# Side-chain swaps in an antibody Fv against a DUF4248 protein

The target is a DUF4248 domain-containing protein from Prevotellaceae.

Target sequence: MENVNRMYSKTELGLLYFPDATDKDTARRHIMVWIKRCKPLWRELEGMGYDANTKYLPPKMVNAIFEYLGEPGC

Starting Fv, numbered sequentially along each chain: VH: EVQLVQSGAEVKKPGSSVKVSCKASGGTFSTYGYSWVRQAPGQGLEWMGVILPLLDLANYAQKFQGRVTITADESTSTAYMELSSLRSEDTAVYYCARSIRPLFNAFSLAYWGQGTLVTVSS VL: NFMLTQPHSVSESPGKTVTISCTRSSGSIERYGVQWYQQRPGSAPTTVIYDNNKRLSGVPDRFSGSIDSSSNSASLTISGLKTEDEADYYCQSSDLFLVIAVFGGGTKLTVL

Folding the sequences together gives this model.
């Protein structure tokens, strides 16, 4: 497992996890539903500074997402 | 060592309900997916639904929507499947299965329970 | 939803190699992943292959999984066939967006 060394947009993550989503906004919304339902992950992201205005996730947040939800594209 | 131990065989009348348990040992219970799969006599495997306890999310095959409820109890490390309005065609062996890895691989099933025979007859 | 299609039966002699196919009707089988399960008569299923080509611990290396992306299909290959390999084999794939899984109809392997 490689450490993430760049930012990802929420849309980019959505498309990585759900490549067959009907559009980019649907993919983004879907991954955010999973993130928020995963309470331990959600608490970590909030502790790292995530808020409603966050569009791009720094490497530390992306690494946390990959640890809890698994890496996309196994 | 991962083990899934299911509740014992049941004989039920048409129109009643059955609730099958699946006690998991090994690993952190809530981080995995738990699927229920049934097999009628002489037939293939049929996926019924899944629970993802960490997400508090359950989903079901369309065929069973409205009749099946899948739940989990983290305090006892036990998943449950309840099937209502039983008919004779619901006679089957019901299996629980756990994913090998967390969430995104929730359908990569690695560990299977021993199966629970549910017989529906009048 | 999608379907997985398997041959109804295959047969081969001990010591030979057999391949069981599994075709997914829509969505990339490679990206969504495929699992292979063995079920001997009277027994619960056991997992042979997960995540396309990974063997579960304890599964002999004569079992292998592969993907053909151009036909959107997967294959389970069993080399050095033994009589104890006679079983039903099921492929399974999923759609994580819809949160569903689907099994193929199963393939009966006869070792003659």
């Amino acid at each position: 497992m490689e450490n993430v060394n760049r930012m990802y947009s929420k849309t980019e993550l959505g498309l990585l996890y759900f490549p067959d989503a009907t559009d980019k906004d649907t993919a983004r919304r879907h991954i955010m539903v999973w993130i928020k339902r995963c309470k331990p992950l959600w608490r970590e992201l909030e502790g790292m500074g995530y808020d409603a205005n966050t569009k791009y996730l720094p490497p530390k947040m992306v690494n946390a997402i990959f640890e809890y939800l698994g890496e996309p594209g196994c | 060592e991962v083990q899934l131990v299911q509740s014992g065989a049941e004989v039920k009348k048409p129109g009643s309900s059955v609730k099958v348990s699946c006690k998991a040992s090994g690993g952190t219970f809530s981080t995995y997916g738990y699927s229920w799969v049934r097999q009628a006599p002489g037939q293939g495997l049929e996926w019924m639904g899944v629970i993802l306890p960490l997400l508090d999310l359950a989903n079901y095959a369309q065929k069973f929507q409205g009749r099946v409820t899948i739940t989990a109890d983290e305090s006892t490390s036990t998943a449950y499947m309840e099937l209502s309005s039983l008919r004779s065609e619901d006679t089957a062996v019901y299996y629980c299965a756990r994913s090998i890895r967390p969430l995104f691989n929730a359908f990569s099933l690695a560990y299977w329970g021993q199966g629970t025979l549910v017989t529906v007859s009048s | 939803n999608f379907m997985l299609t398997q041959p109804h039966s295959v047969s081969e002699s001990p010591g030979k190699t057999v391949t069981i196919s599994c075709t997914r009707s829509s969505g990339s089988i490679e990206r969504y992943g495929v699992q292979w399960y063995q079920q001997r008569p009277g027994s619960a299923p056991t997992t042979v292959i997960y995540d396309n080509n990974k063997r579960l611990s304890g599964v002999p290396d004569r079992f292998s999984g592969s993907i053909d992306s151009s036909s959107n299909s997967a294959s389970l290959t069993i080399s050095g066939l033994k009589t104890e390999d006679e079983a039903d084999y099921y492929c399974q794939s999923s759609d994580l967006f819809l949160v569903i899984a689907v099994f193929g109809g199963g393939t009966k392997l006869t070792v003659l």

Every structure and outcome here reflects a computed view of the interface, with nothing measured in a lab.

## VH p.Asn105Tyr

Q: VH Asn105, in CDR-H3, only grazes target Cys74. What does tyrosine do in its place?

A: It comes out far ahead in the prediction, and this variant becomes the working design. Tyr105 lies against target Gly70 and Glu71 and hydrogen-bonds to the backbone of Glu71, Gly73 and Cys74. Its ring probably covers a part of the target's tail that asparagine can hardly reach.

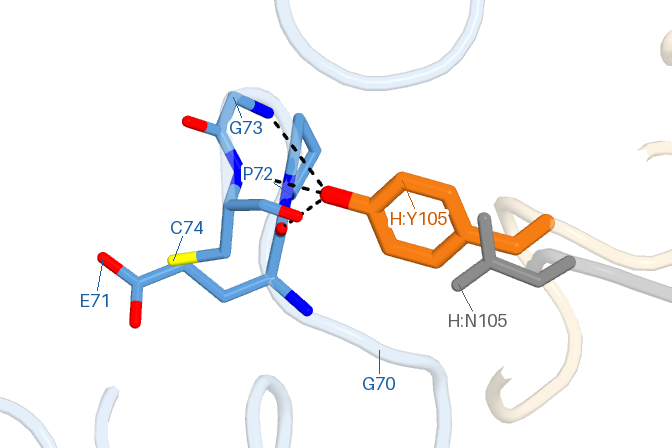
VH p.Asn105Tyr beside target Gly70 through Cys74, with the old side chain gray, the new one orange and target residues blue. In every panel, a dashed line is a polar contact in that particular model; a bond that most other predictions lack is treated as absent in the text.

## VH p.Leu57Gln and VH p.Phe104Ile

Q: VH Leu57, in CDR-H2, brushes target Arg37. VH Phe104, in CDR-H3, rests on target Tyr17, Gly70 and Pro72 and shares a backbone hydrogen bond with Leu69. How do glutamine and isoleucine compare?

A: The pair is expected to hurt badly. The model finds no reliable placement for the Fv. Branched isoleucine may be a poor substitute for a flat ring, though either swap could be responsible.

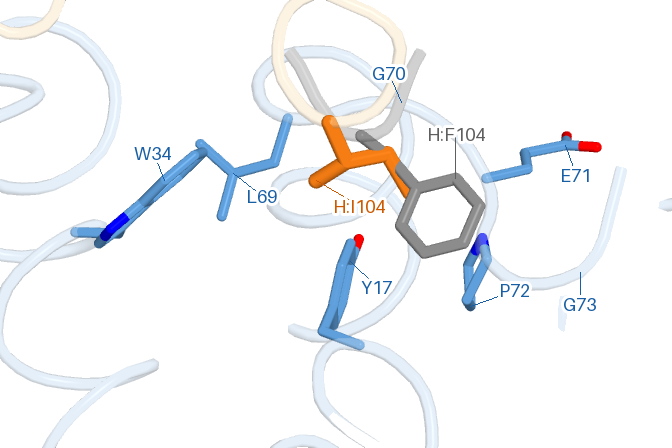
VH p.Phe104Ile with target Tyr17, Leu69, Gly70 and Pro72.

## VH p.Tyr105Asn and VL p.Arg31Tyr

Q: VH Tyr105 holds the target's tail, while VL Arg31, in CDR-L1, contacts target Pro19 and forms a salt bridge with Asp20. What if they become asparagine and tyrosine, respectively?

A: The variant falls far behind in the prediction. VL Tyr31 meets target Pro19 and Gly73 and hydrogen-bonds to the backbone of Leu16, Tyr17 and Gly73, but VH Asn105 only skims the tail. Undoing the earlier gain probably explains much of the drop, leaving the VL swap's own effect unclear.

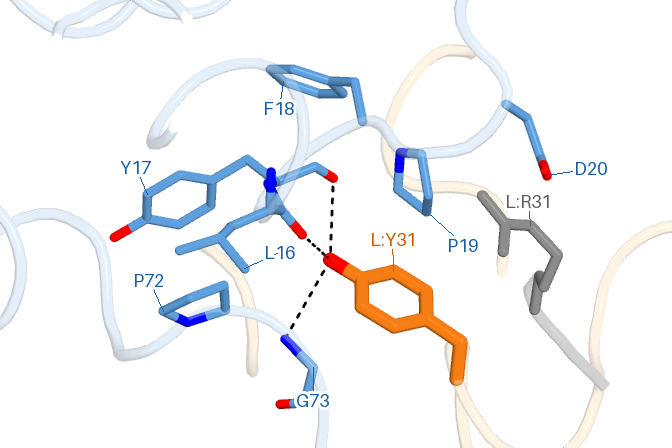
VL p.Arg31Tyr near target Leu16, Tyr17, Pro19, Asp20 and Gly73.

## VH p.Leu103Gly

Q: VH Leu103, in CDR-H3, leans on target Leu69. What happens when glycine removes its side chain?

A: This swap is expected to hurt greatly, and no dependable pose emerges. Glycine gives up a hydrophobic contact and frees the backbone, either of which could unsettle the loop carrying VH Phe104 and Tyr105.

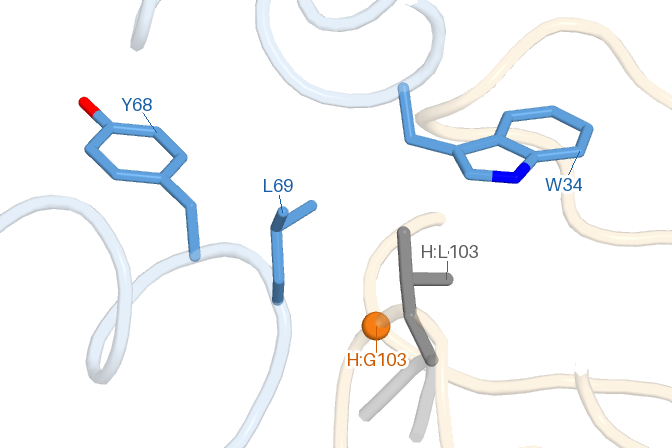
VH p.Leu103Gly beside target Trp34, Tyr68 and Leu69.

## VH p.Leu57Tyr

Q: VH Leu57 makes only glancing contact with target Arg37. How does a larger tyrosine fare?

A: It lands far behind in the prediction, with the Fv's placement uncertain. Leucine's faint contact does not explain so large an effect. Perhaps the ring disturbs the shape of CDR-H2.

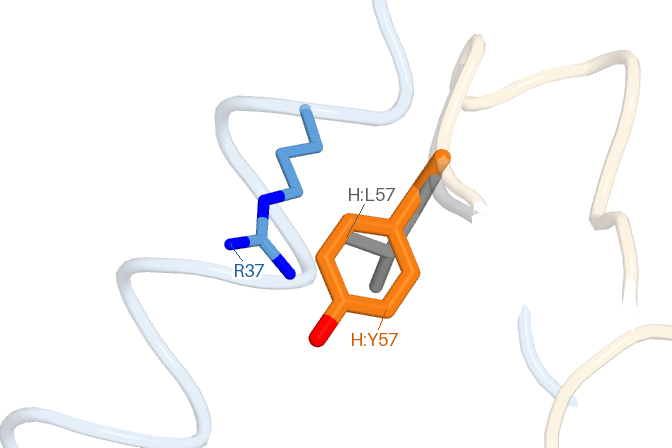
VH p.Leu57Tyr next to target Arg37.

## VH p.Phe104Asn and VL p.Val99Trp

Q: VH Phe104 sits against target Tyr17, Gly70 and Pro72, and VL Val99, in CDR-L3, just reaches target Trp34. What comes of asparagine at the first and tryptophan at the second?

A: Together they are expected to hurt severely. No trustworthy pose is available to show new contacts. Lost aromatic packing at VH 104 and crowding at VL 99 are both plausible causes.

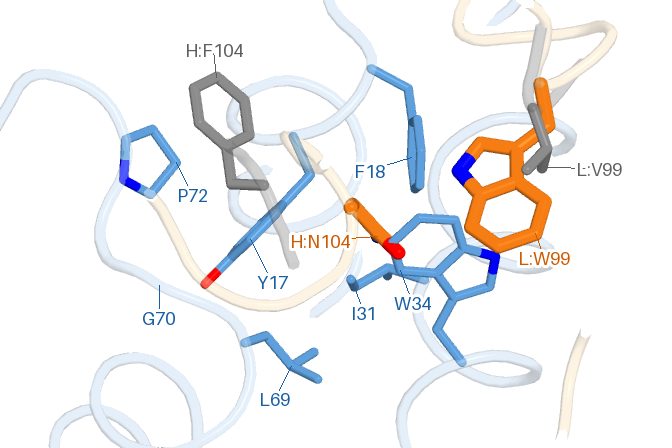
VH p.Phe104Asn and VL p.Val99Trp laid onto the earlier design's pose, with target Tyr17, Phe18, Trp34, Leu69 and Pro72.

## VH p.Leu55Trp and VH p.Phe104Met

Q: VH Leu55, in CDR-H2, nestles against target Trp34, Arg37 and Cys38, its backbone hydrogen-bonded to Arg37. What if it becomes tryptophan while methionine replaces VH Phe104 over target Tyr17, Gly70 and Pro72?

A: The prediction puts this variant far behind, so the working design still carries only VH p.Asn105Tyr. The complex has no convincing arrangement. Tryptophan may overfill leucine's space, or flexible methionine may lack the flat face its site favors.

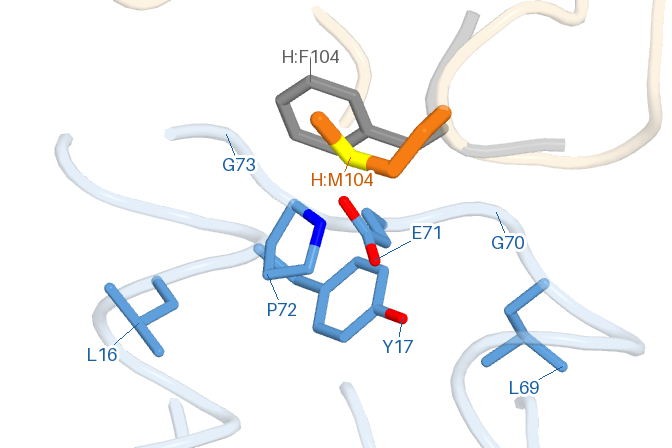
VH p.Phe104Met among target Tyr17, Leu69, Gly70 and Pro72.

## VH p.Phe104Tyr and VL p.Arg31Asn

Q: Tyrosine adds a hydroxyl to the VH Phe104 ring, which faces target Tyr17, Gly70 and Pro72. Asparagine replaces VL Arg31, which touches target Pro19 and pairs with Asp20. What is the combined effect?

A: The variant comes out ahead in the prediction, and both swaps join the working design. VH Tyr104 keeps the ring's contacts and the backbone bond to target Leu69. VL Asn31 stays on target Pro19 and trades the Asp20 salt bridge for a hydrogen bond. A shorter side chain may be easier to hold in place, but neither swap can be credited alone.

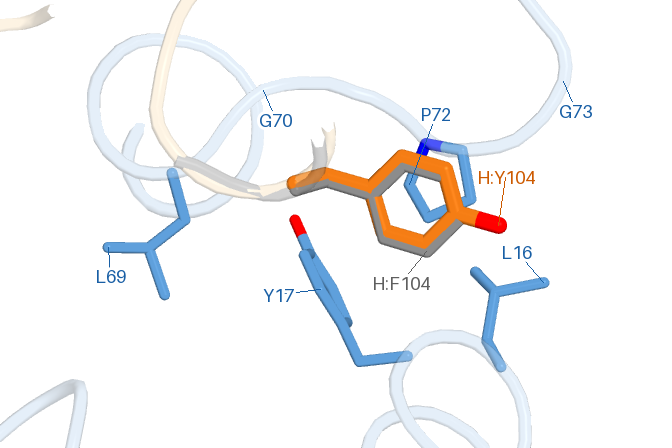
VH p.Phe104Tyr with target Tyr17, Leu69, Gly70 and Pro72.

## VL p.Leu96Phe

Q: VL Leu96, in CDR-L3, contacts target Phe18 and Trp34. How does phenylalanine do beside these aromatic neighbors?

A: It is expected to hurt substantially. Phe96 keeps the same partners, but target Trp34 loses VH Leu103 and picks up VH Leu52 and VL Val99. VH Arg101 also gains a hydrogen bond to the backbone of target Cys74. The bulkier ring may push the surrounding loops into a poorer fit despite these added contacts.

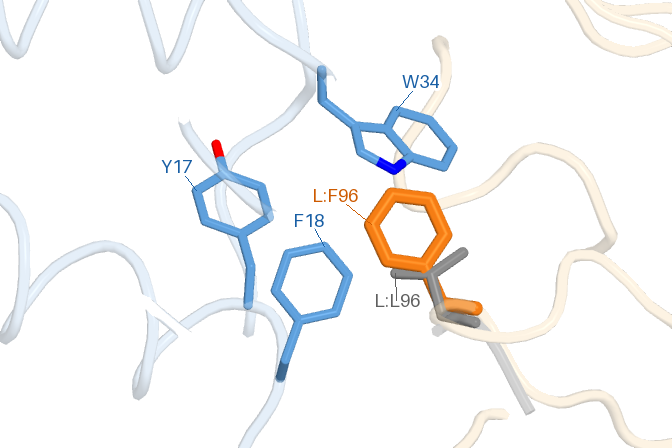
VL p.Leu96Phe beside target Tyr17, Phe18 and Trp34.

## VL p.Asn31Trp

Q: VL Asn31 rests on target Pro19 and hydrogen-bonds to Asp20. What does tryptophan change?

A: This variant drops far behind in the prediction. Trp31 still meets target Pro19, but the Asp20 bond disappears and VH Leu103 leaves target Trp34. A compact polar group seems to suit this acidic loop better than a broad ring.

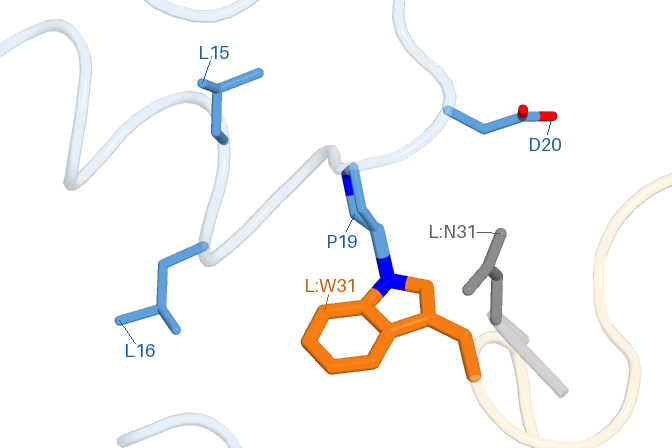
VL p.Asn31Trp near target Leu15, Leu16, Pro19 and Asp20.

## VH p.Leu54Met

Q: VH Leu54, in CDR-H2, covers target Cys38, Pro40 and Tyr68. How does methionine compare?

A: The two are about level in the prediction, and leucine stays. Met54 retains target Cys38 and Pro40 while losing Tyr68. A hydrophobic side chain of similar size appears sufficient here.

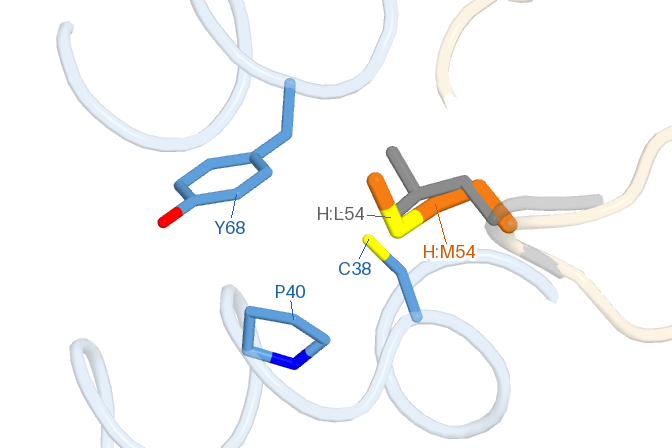
VH p.Leu54Met with target Cys38, Pro40 and Tyr68.

## VH p.Leu57Ala and VL p.Asn31Lys

Q: VH Leu57 skims target Arg37, and VL Asn31 engages target Pro19 and Asp20. What follows when they become alanine and lysine?

A: The pair comes out behind in the prediction. VH Ala57 still brushes target Arg37, while VL Lys31 scarcely reaches target Pro19 and makes no bond to Asp20, despite their opposite charges. That lost bond may be the cost, although alanine could also leave CDR-H2 less well supported.

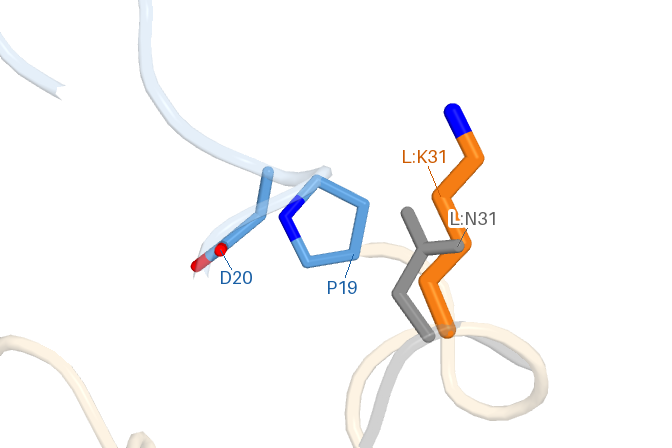
VL p.Asn31Lys beside target Pro19 and Asp20.

## VH p.Leu103Pro and VL p.Val99Leu

Q: VH Leu103 now touches target Trp34 and Leu69, while VL Val99 grazes that same tryptophan. What do proline and leucine do in their places?

A: They are expected to help, and the working design takes both. Each keeps its predecessor's contacts. Elsewhere, VH Leu52 meets target Trp34, VH Pro102 meets target Leu69, and VH Arg101 hydrogen-bonds to the backbone of target Glu67, while VH Tyr105 gives up some contact with the tail. Proline may stiffen CDR-H3 in a suitable shape, though the VL swap could contribute too.

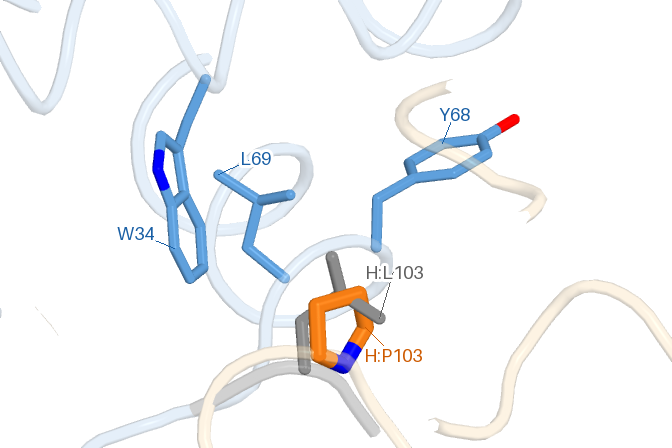
VH p.Leu103Pro with target Trp34, Tyr68 and Leu69.

## VH p.Tyr105Phe and VL p.Phe97Leu

Q: VH Tyr105 hydrogen-bonds to the backbone of target Glu71 and Cys74. VL Phe97, in CDR-L3, lies against target Phe18, Ala21, Thr26 and His30. How do phenylalanine and leucine, respectively, fare?

A: The prediction is essentially unchanged, and neither swap is kept. VH Phe105 rests on target Gly70, Glu71 and Cys74 without the hydrogen bonds. VL Leu97 trades target Thr26 for Asp20 and keeps its backbone bond to His30. Unless the swaps offset each other, the ring at VH 105 probably matters more than its hydroxyl.

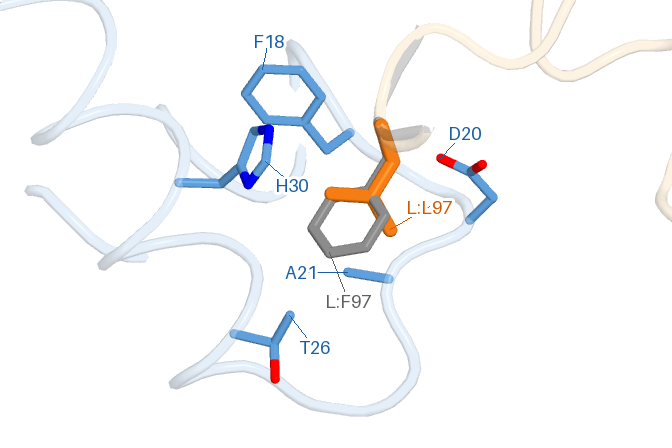
VL p.Phe97Leu among target Phe18, Asp20, Ala21, Thr26 and His30.

## VH p.Leu54Trp and VH p.Arg101His

Q: VH Leu54 sits on target Cys38 and Pro40, and VH Arg101, in CDR-H3, bonds to the backbone of target Glu67. What happens with tryptophan and histidine?

A: The variant trails far behind in the prediction. VH Trp54 shifts onto target Trp34, Arg37 and Cys38, taking over the backbone bond to Arg37 from VH Leu55. VH His101 merely brushes target Tyr68. The large ring may force CDR-H2 out of register, but its effect is not isolated.

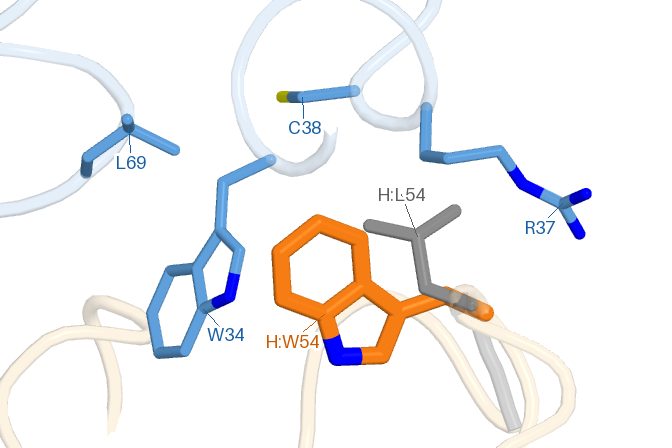
VH p.Leu54Trp, with the old binder laid onto the new pose, beside target Trp34, Arg37, Cys38 and Leu69.

## VH p.Arg101Gly

Q: VH Arg101 reaches the backbone of target Glu67 with its long, charged side chain. What does glycine do here?

A: The swap is expected to help and enters the working design. Gly101 has no lasting contact with the target. VH Leu54 regains target Tyr68 and VH Tyr105 settles on target Gly70 and Glu71, while VH Leu52 leaves target Trp34. The benefit is probably indirect, with less bulk or a freer backbone letting other residues seat better.

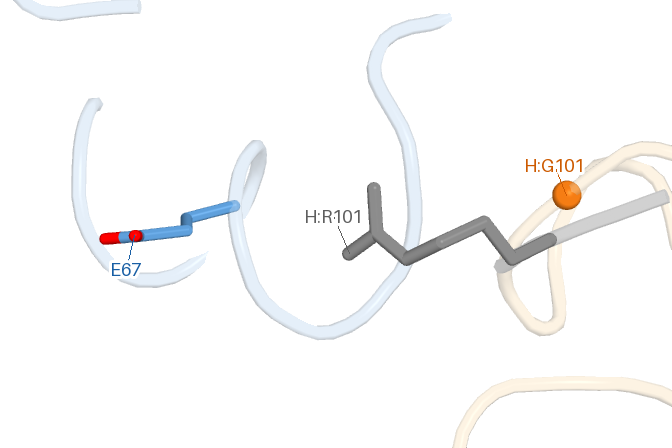
VH p.Arg101Gly near target Glu67.

## The final design

The best design in the series comes out far ahead of the start in the prediction, with a confidently modelled interface. It carries p.Arg101Gly, p.Leu103Pro, p.Phe104Tyr and p.Asn105Tyr in VH, plus p.Arg31Asn and p.Val99Leu in VL.

Final sequence: VH: EVQLVQSGAEVKKPGSSVKVSCKASGGTFSTYGYSWVRQAPGQGLEWMGVILPLLDLANYAQKFQGRVTITADESTSTAYMELSSLRSEDTAVYYCARSIGPPYYAFSLAYWGQGTLVTVSS VL: NFMLTQPHSVSESPGKTVTISCTRSSGSIENYGVQWYQQRPGSAPTTVIYDNNKRLSGVPDRFSGSIDSSSNSASLTISGLKTEDEADYYCQSSDLFLLIAVFGGGTKLTVL

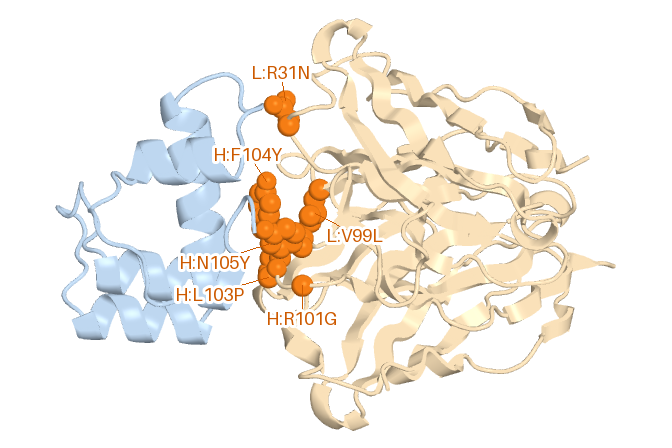
The whole final complex, with the target pale blue, the binder pale orange and side chains that differ from the start as orange spheres.

## What this target wants from a binder

In CDR-H3, the predictions favor aromatic rings at VH 104, against target Tyr17, Gly70 and Pro72, and at VH 105, along the target's tail. The evidence is cleaner for 105, since 104 only changes alongside other swaps. Just before these rings, the favored loop has glycine at VH 101 and prolines at 102 and 103, with both prolines on target Leu69 and the second also on Trp34.

Around target Trp34 to Pro40, the predictions prefer medium-sized hydrophobic side chains: leucine or methionine at VH 54, and leucine at VH 55 and VL 96. The backbones of VH Leu55 and Asp56 hold target Arg37. Near target Pro19 and Asp20, compact, polar VL Asn31 is favored beside VL Tyr32, which supplies the Asp20 hydrogen bond in the final model. VL 97 meets target Phe18 and His30 with phenylalanine, and leucine appears tolerable.

Single swaps argue against glycine at VH 103, tyrosine at VH 57, phenylalanine at VL 96 and tryptophan at VL 31. Paired swaps also cast doubt on tryptophan at VH 54, VH 55 or VL 99, and on removing the ring at VH 104. Overall, the predictions favor an added ring along the target's tail and modest side chains around its Trp34 helix.